# Notebook: a three-helix minibinder on a MaoC-like domain

The surface the binder covers is a largely greasy face with a polar rim. It belongs to the target, a MaoC-like domain-containing protein from Bacillaceae. MaoC-like domains adopt the hot-dog fold and often occur in enzymes that hydrate or dehydrate acyl-CoA thioesters. All structures and binding outcomes below were computed by a prediction model; none was measured in a laboratory.

Target sequence: MISFYEEMEIEITEHLVKQYAAVSGDTNPIHLLKAAANQAGFPIQVAHGMLSMAMGAKIISPLLLNGWMLSNYKMTFSSPLFVYDILRLKTEMVTQTNQRISLKAIGENQHRDRVVCGKIEFRNE

Starting binder sequence: MSRAAKIFRAMHRIWQERADRGDETFDFNEERRELRKALGPTDAEIEAVLKFFDEIVKNGVPLR

In silico complex, binder last:
């Protein structure tokens, strides 16, 4: 049985957001330019919502490399994540059998605001 | 543009369009169904994008 509890911190740098914009093709100026973000009502550039939800991939990747298959990955976005924020992502094992793993994931910023939460499920063969 | 980059961009676009309509949930199985309609990727191709997402974004390398 894999005993699994993961916690990680991810700093949202300008570089990370610029790279995501380039790779995704989403170059909306609210992510890239402070003035545009200010005009949209944000204090600073906002990270793409998909970026915050996809940070769970750092948790998923080890299990996929060890032969588990992703059966469900569902994440709900609750709050914006800004450039220079720190996303603290925590997971808890909910269920573990020889055939199934179910994890609960919670992501918060450095102020303890909920950014994202959800469930990640795997099966074996 | 590589196949993997096309899949990644489509995944982002599909989610963003749903988010623009007020759906704040990323649901991988719904994403997978829509990606199949748009580009016809295999399940392995979609999972490969998720598996290495962090490396791809941080390095700025186009998906292959």
């Amino acid at each position: 049985m894999i005993s699994f509890y993961e916690e990680m911190e991810i700093e949202i740098t300008e570089h990370l957001v610029k790279q995501y914009a380039a790779v995704s093709g989403d170059t909306n100026p609210i992510h890239l330019l402070k003035a545009a973000a200010n005009q949209a009502g944000f204090p600073i550039q906002v990270a793409h919502g998909m970026l915050s939800m996809a940070m769970g991939a750092k948790i998923i990747s080890p299990l996929l490399l060890n032969g588990w298959m992703l059966s469900n990955y569902k994440m709900t976005f609750s709050s914006p994540l800004f450039v220079y924020d720190i996303l603290r992502l925590k997971t808890e094992m909910v269920t573990q059998t020889n055939q199934r793993i179910s994890l609960k994931a919670i992501g918060e910023n450095q102020h303890r605001d909920r950014v994202v939460c959800g469930k990640i499920e795997f099966r074996n063969e | 543009m590589s196949r993997a980059a096309k899949i990644f961009r489509a995944m982002h676009r599909i989610w963003q369009e749903r988010a623009d309509r007020g759906d704040e949930t990323f649901d991988f199985n719904e994403e997978r169904r829509e990606l199949r309609k748009a580009l016809g990727p295999t399940d392995a191709e979609i999972e490969a994008v998720l598996k290495f997402f962090d490396e791809i974004v941080k390095n700025g390398v186009p998906l292959r």

On the target, the covered face ran from Y20 to D26, across the helix carrying M50, M53, A54 and K58, to the strand from L70 to F77. The binder's helix 1 set F8 against Y20, V23 and S24, and H12 beside Y20 and D26. Its short strand paired with the target's strand, with F26 against M50, M53 and Y73. Helix 3 crossed the target's helix through F53, D54 and V57. Each round below was compared with the best design so far, the baseline.

## Round 1: D54E

Against the starting design, D54E was predicted to win on binding. On the binder's helix 3, D54 had formed a salt bridge with the target's K58; E54 only grazed A57, K58 and S61. Nearby, the binder's I56 gained Y20, and V57 gained I10 and M55. R9 lost V23, T25 its hydrogen bond to T76, and K51 its backbone bond to S61. The new greasy contacts perhaps outweighed the lost salt bridge, but the contacts do not settle it. E54 joined the baseline.

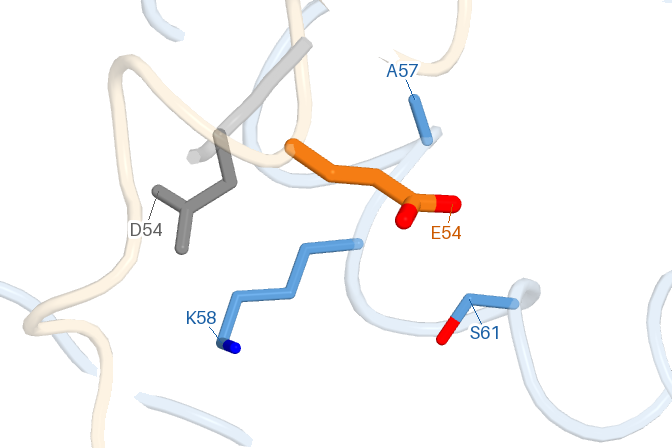
Close-up of D54E, with the old side chain in gray, the new one in orange, and the target's A57, K58 and S61 in blue. The close-ups each come from a single predicted structure, whose polar contacts are dashed; the text follows the consensus of the predictions, so the two can differ.

## Round 2: V57L/N59G

For V57L/N59G, the predicted target affinity was lower than the baseline's. At the end of helix 3, V57 had touched the target's I10, A54, M55 and K58; L57 kept all but I10. In the loop that follows, N59 had brushed I10, while G59 brushed H15 and Q19. The binder's I56 gained V23, but F53 lost M53, V61 lost its backbone pairing with E9, and P62 lost Y5. The thinner contact around the loop may explain the result. The baseline stayed put.

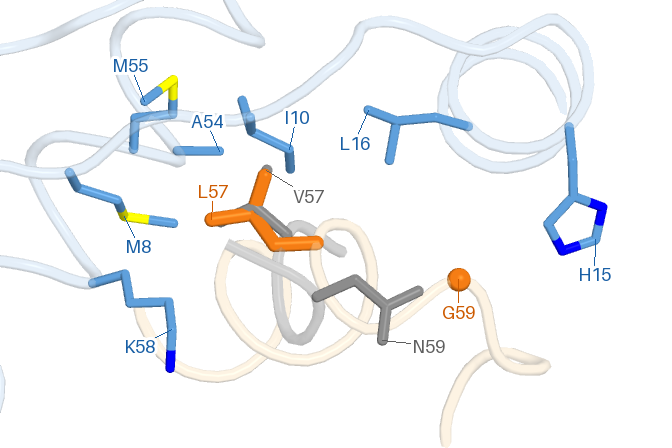
Close-up of V57L/N59G with the target's M8, I10, H15, L16, A54, M55 and K58.

## Round 3: F28H/E54D/I56W/V61I

Scoring F28H/E54D/I56W/V61I suggested much poorer binding to the target. H28, at the start of helix 2, kept its predecessor's contacts with the target's L70 and Y73. D54 gained hydrogen bonds to S61 and to the backbone of K58, and W56 spread over L16, Q19, Y20 and L51. I61, however, lost the backbone pairing with E9, and the binder's F53 lost M50, M53 and A57. That loss of greasy contact was probably costly, though four swaps at once cannot be told apart. None was kept.

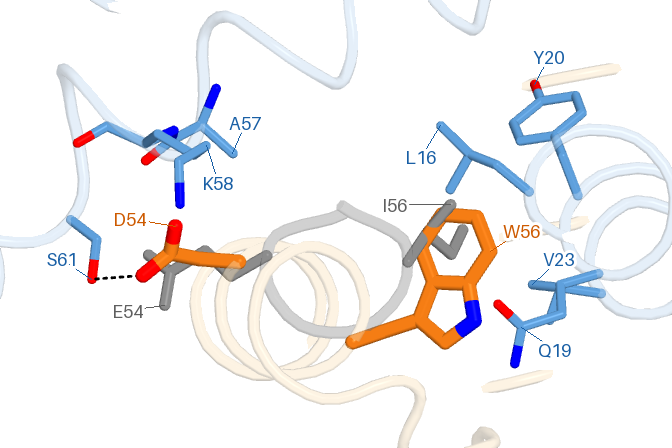
Close-up of I56W and E54D with the target's L16, Q19, Y20, V23, A57, K58 and S61.

## Round 4: F28S/R32K/V57I/P62D

With F28S/R32K/V57I/P62D, predicted binding came out far weaker than for the baseline. S28 made hydrogen bonds to the target's N72 and the backbone of Y73, but lost L70. K32 no longer brushed L70, I57 lost I10, and D62, in the loop after helix 3, lost Y5 and M8. Elsewhere, T25 and N29 gained hydrogen bonds to T76 and N72, while F26 lost F77. F53 exchanged A57 for Y20, and I56 lost Y20. Small or charged side chains probably suit these greasy neighbours poorly. The baseline was unchanged.

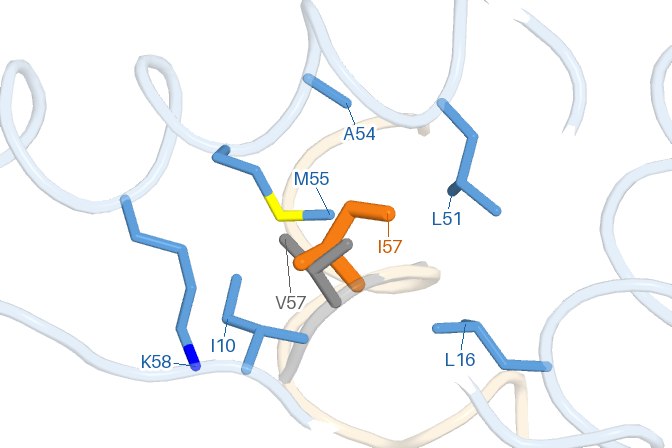
Close-up of V57I with the target's I10, L16, L51, A54, M55 and K58.

## Round 5: F8M/H12T/L50H/E54I

With F8M/H12T/L50H/E54I introduced, the binder's predicted affinity for the target fell sharply. The modelled complex was too uncertain for its new contacts to be read. In the baseline, F8 had rested on the target's Y20, V23 and S24, and H12 had hydrogen-bonded to Y20 and D26. On helix 3, L50 had met L70 and E54 had grazed A57, K58 and S61. A polar histidine is likely a poor partner for L70, but no single swap can be blamed. All four were dropped.

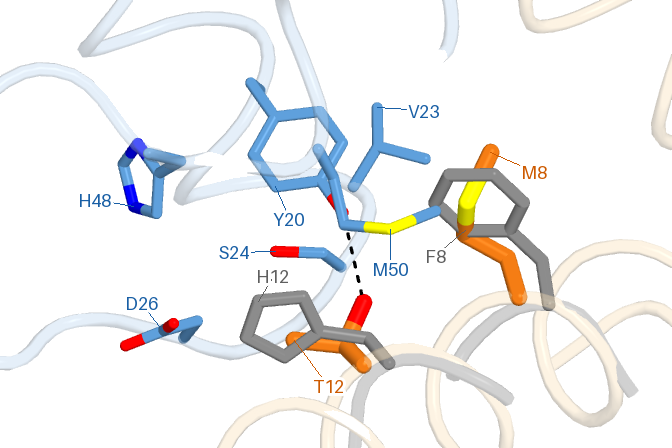
Close-up of H12T and F8M with the target's Y20, V23, S24, D26, H48 and M50.

## Round 6: V57L

Against the baseline, V57L alone was predicted to lose on binding. This isolated one half of the Round 2 pair. L57 again kept the target's A54, M55 and K58 and gave up I10, while the binder's F53 lost M53. Leucine is larger than valine, and it may have displaced its neighbours here. The swap was enough for a loss by itself; what N59G had added remained open. V57 stayed.

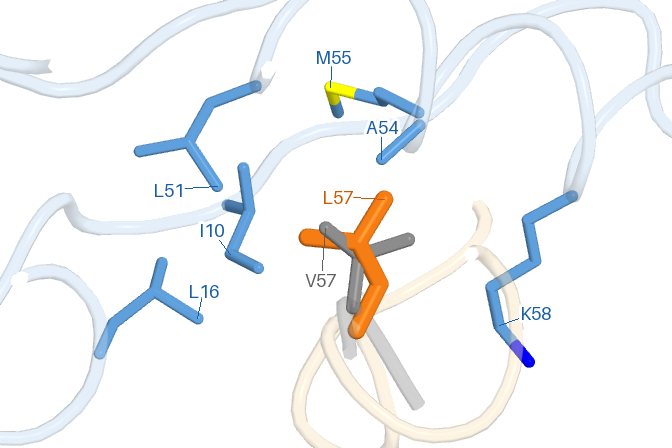
Close-up of V57L with the target's I10, L16, L51, A54, M55 and K58.

## Round 7: G60Y/V61Y

For G60Y/V61Y, the predicted affinity was lower than the baseline's. Both positions lie in the loop after helix 3. Y60 settled against the target's I10 and L16 and made a backbone hydrogen bond to K58, where G60 had only grazed the surface. Y61 lost the backbone pairing with E9. The binder's T25 gained K74 and a bond to T76, and I56 a backbone bond to Q19, but V57 lost M55, P62 lost M8 and L63 lost R88. Two bulky rings probably crowded the loop. The baseline held.

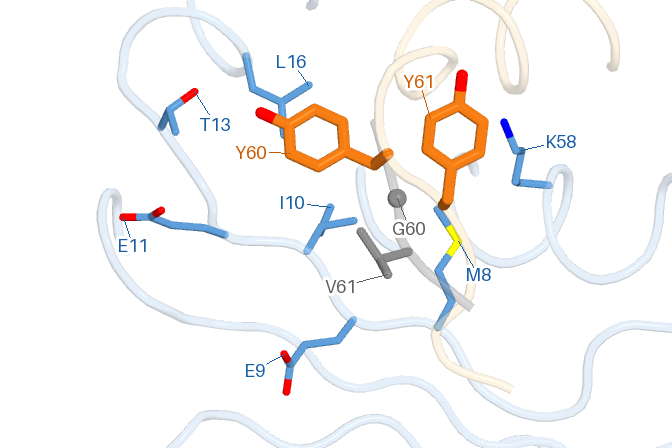
Close-up of G60Y/V61Y with the target's M8, E9, I10, E11, T13, L16 and K58.

## Round 8: F8R/R9M/R32K/V57P

Scoring F8R/R9M/R32K/V57P suggested far poorer binding to the target, with no pose firm enough to show the new contacts. Before the swaps, F8 had lain on the target's Y20, V23 and S24, and the side chain of R9 had hydrogen-bonded to the backbone of A22 and V23. R32 had brushed L70, and V57 had met I10, A54, M55 and K58. Proline fits poorly within a helix, so V57P is a likely contributor, though not an isolated one. Nothing was carried forward.

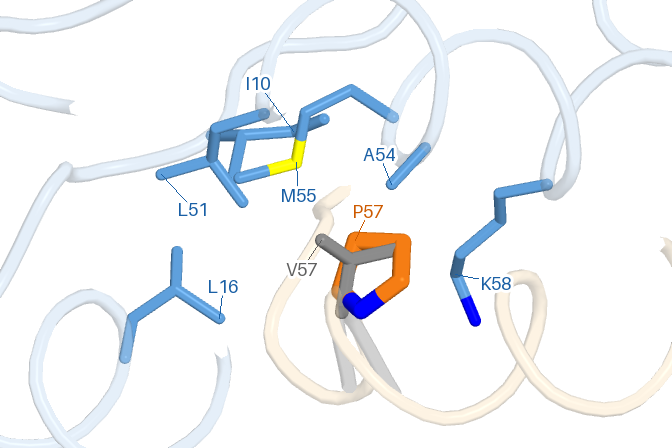
Close-up of V57P with the target's I10, L16, L51, A54, M55 and K58.

## Round 9: W15Y

With W15Y, binding was predicted to come out weaker than for the baseline. On helix 1, W15 had covered the target's G49, M50 and F77; Y15 kept the last two. The binder's R9 gained V23 and T25 gained K74, while F53 lost M53. The smaller aromatic ring probably covered less of the surface. W15 remained.

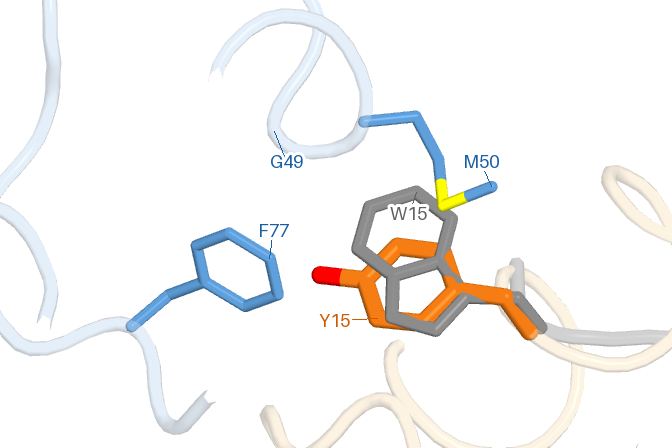
Close-up of W15Y with the target's G49, M50 and F77.

## Round 10: W15Y/F28L/F52L/G60D

With W15Y/F28L/F52L/G60D introduced, the predicted affinity for the target rose. Y15 made the same contacts as in Round 9. L28 kept the target's L70 and Y73 and gained a backbone hydrogen bond to N72. Position 52 touched no target residue before or after, and D60 now met I10. The binder's T25 gained K74 and a bond to T76, and D27 a bond to N72; F53 lost M50 and A57, and V57 lost M55. Since W15Y alone had lost, the other three together presumably more than compensated, but their shares are unknown. All four entered the baseline.

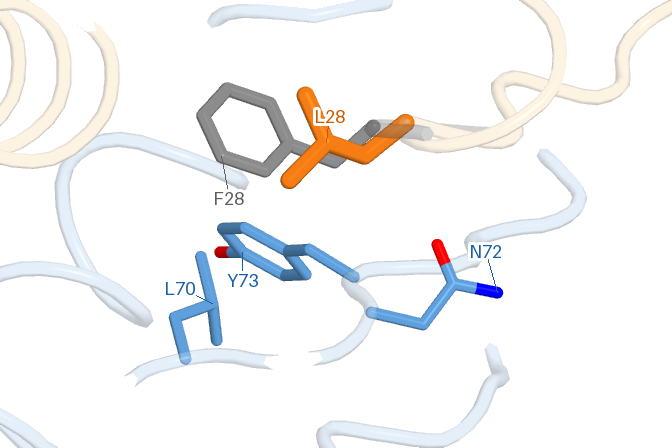
Close-up of F28L with the target's L70, N72 and Y73.

## Round 11: L28V/L63I

Against the new baseline, L28V/L63I was predicted to lose on binding. V28 held on to the target's Y73 and touched N72, but lost L70 and the backbone bond to N72. In the loop, I63 lost M8. The binder's H12 gained M50, while D27 and N29 lost their hydrogen bonds to N72. Valine is shorter than leucine, which may explain the lost L70 contact. Both swaps were set aside.

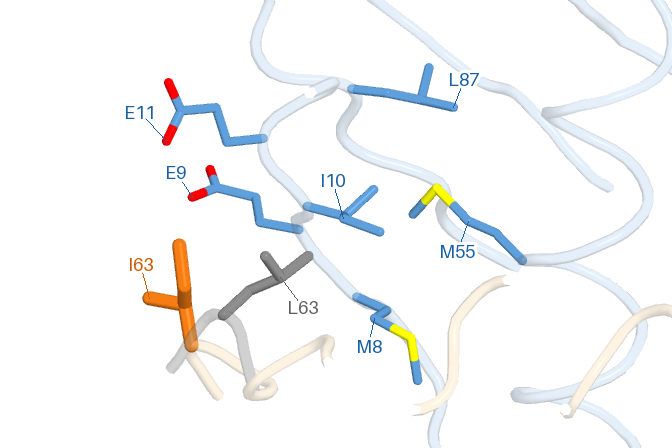
Close-up of L63I with the target's M8, E9, I10, E11, M55 and L87.

## Round 12: L50F

For L50F, the predicted target affinity was lower than the baseline's. F50 kept the target's L70 and Y73 and added A57 and I60. The binder's F26 gained Y73, E47 gained L64, and E54 formed a hydrogen bond to S61. Against this, D27 and L28 lost their bonds to N72. The larger ring possibly disturbed that polar edge, so more local contact did not mean a better prediction. L50 stayed.

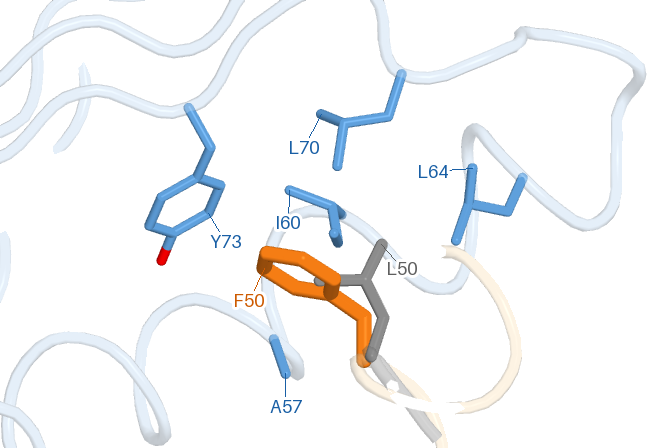
Close-up of L50F with the target's A57, I60, L64, L70 and Y73.

## Round 13: F26I/E47D/E55K/K58V

Scoring F26I/E47D/E55K/K58V suggested much poorer binding to the target. In the binder's strand, I26 kept M50, M53 and the backbone pairing with M75, and added F77. On helix 3, D47 and K55 lost their light touches, while V58 came to rest on the target's own K58. Y15 gained G49, R32 bonded to the backbone of L70, and F53 gained M50, but D27, L28 and N29 all lost hydrogen bonds to N72. Those losses may have mattered; the swaps cannot be separated. The baseline stood.

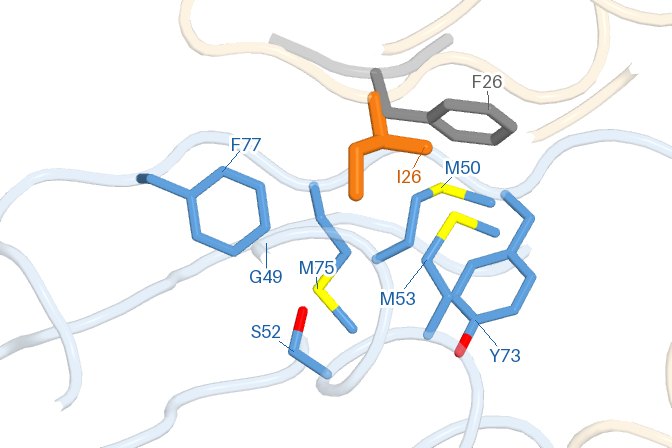
Close-up of F26I with the target's G49, M50, S52, M53, Y73, M75 and F77.

## Round 14: E24N/N29E

With E24N/N29E, predicted binding came out about equal to the baseline. N24, just before the binder's strand, kept both the backbone pairing and the contact with the target's F77. E29, on helix 2, lost its side chain's bond to the backbone of S71 but kept its own backbone bond to N72. V57 gained M55. The backbone contacts survived both swaps, which may be why so little changed. Neither was adopted.

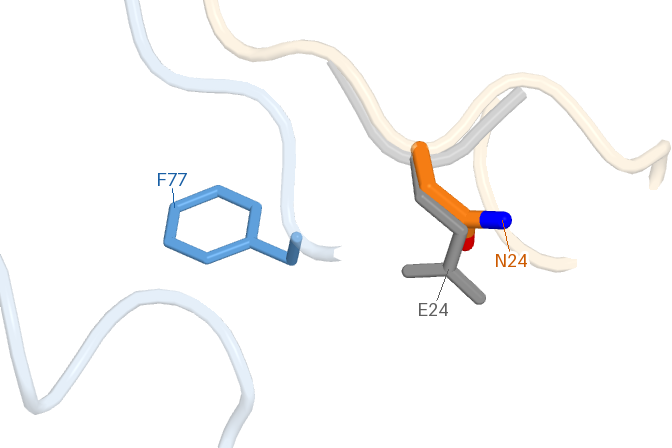
Close-up of E24N with the target's F77.

## Round 15: F26K/V57E

With F26K/V57E introduced, the predicted affinity for the target fell sharply, and the new contacts could not be read with confidence. F26 had rested on the target's M50 and M53, and V57 on I10, A54 and K58. A charged lysine among methionines is a likely problem, though E57 arrived at the same time. The baseline kept F26 and V57.

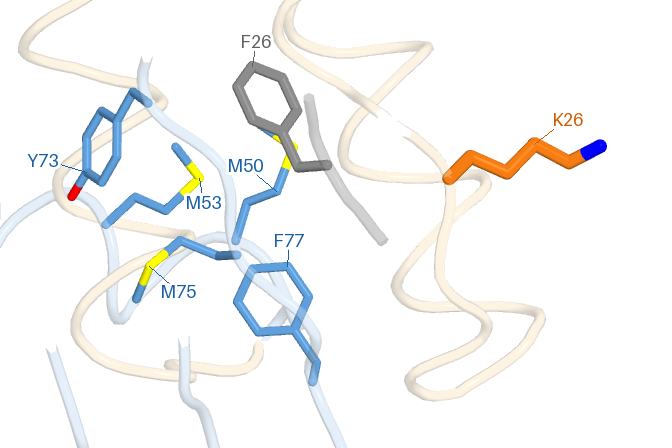
Close-up of F26K, the variant laid onto the earlier design's pose, with the target's M50, M53, Y73, M75 and F77.

## Round 16: V57L/N59G

Against the baseline, V57L/N59G was predicted to win on binding. This was the Round 2 pair again, now alongside Y15, L28, L52 and D60. L57 gave up the target's I10 but gained M55, keeping A54 and K58; G59 grazed H15 and Q19. The binder's L50 and E54 both gained A57, and I56 gained Q19. The changed surroundings probably let the larger leucine fit better, though which earlier swap mattered is unknown. Both swaps joined the baseline.

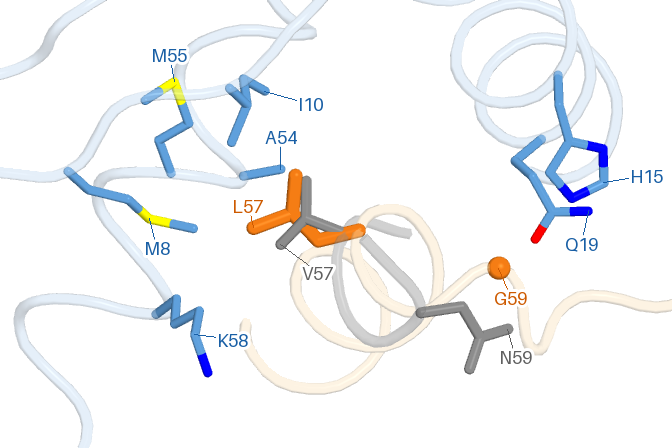
Close-up of V57L/N59G with the target's M8, I10, H15, Q19, A54, M55 and K58.

## Round 17: F8W/D27Y

For F8W/D27Y, the predicted affinity was far lower than the baseline's. W8 gained a hydrogen bond to the target's Y20 and contacts with M50 and M53, but lost V23. Y27 still touched K74, without the salt bridge or the bond to N72. H12 gained M50, T25 gained T76 and L28 touched N72, while L28 and D60 lost backbone bonds to N72 and Q19, and E54 lost A57. Neutral tyrosine cannot replace aspartate's charge beside K74, a likely part of the cost. Neither swap was kept.

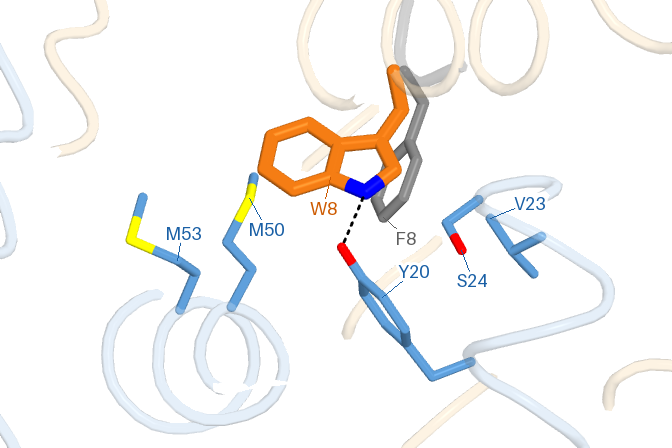
Close-up of F8W with the target's Y20, V23, S24, M50 and M53.

## The design that stood at the end

The best design was the Round 16 baseline. It carried W15Y, F28L, F52L, D54E, V57L, N59G and G60D, and was predicted to bind far more strongly than the start.

Final binder sequence: MSRAAKIFRAMHRIYQERADRGDETFDLNEERRELRKALGPTDAEIEAVLKLFEEILKGDVPLR

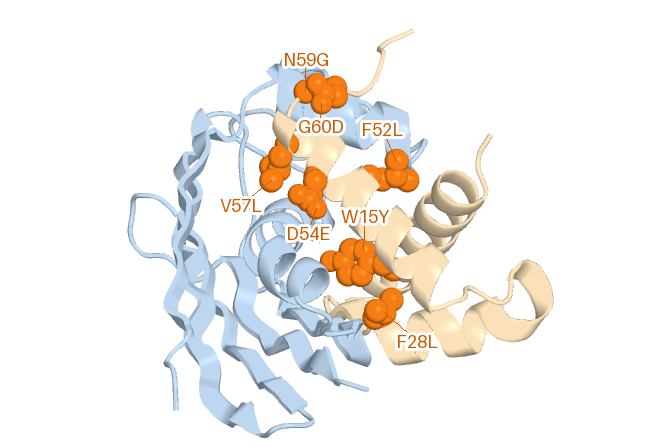
The whole final complex, with the target in pale blue, the binder in pale orange, and side chains that differ from the start as orange spheres.

## What this target wants from a binder

The predictions favor greasy side chains over the target's M50, M53 and A54, supplied by the binder's F26, F53 and L57. F53 was never swapped, so its role is read from contacts alone. At 26, isoleucine and lysine both appeared in heavily losing combinations, which supports phenylalanine without proving it. F8 fits the same picture: methionine, arginine and tryptophan all came with large predicted losses, always in company.

Position 28 favors a greasy side chain long enough to reach L70; leucine was in a winning set, while valine, serine and histidine were in losing ones. At 50, leucine was preferred to phenylalanine in a clean test.

The polar rim wants matched partners: D27 for K74 and N72, R9 for the backbone of A22 and V23, and H12 for Y20 and D26. Swaps there lost, but never alone.

Helix 3 depends on context. Glutamate beat aspartate at 54 in the starting design, and leucine at 57 lost, then won with N59G once other positions had changed. Tyrosine at 15 lost alone yet belonged to a winning set. What the predictions advise against is charge in the greasy center, proline at 57, paired tyrosines at 60 and 61, and trusting a gain in contacts by itself.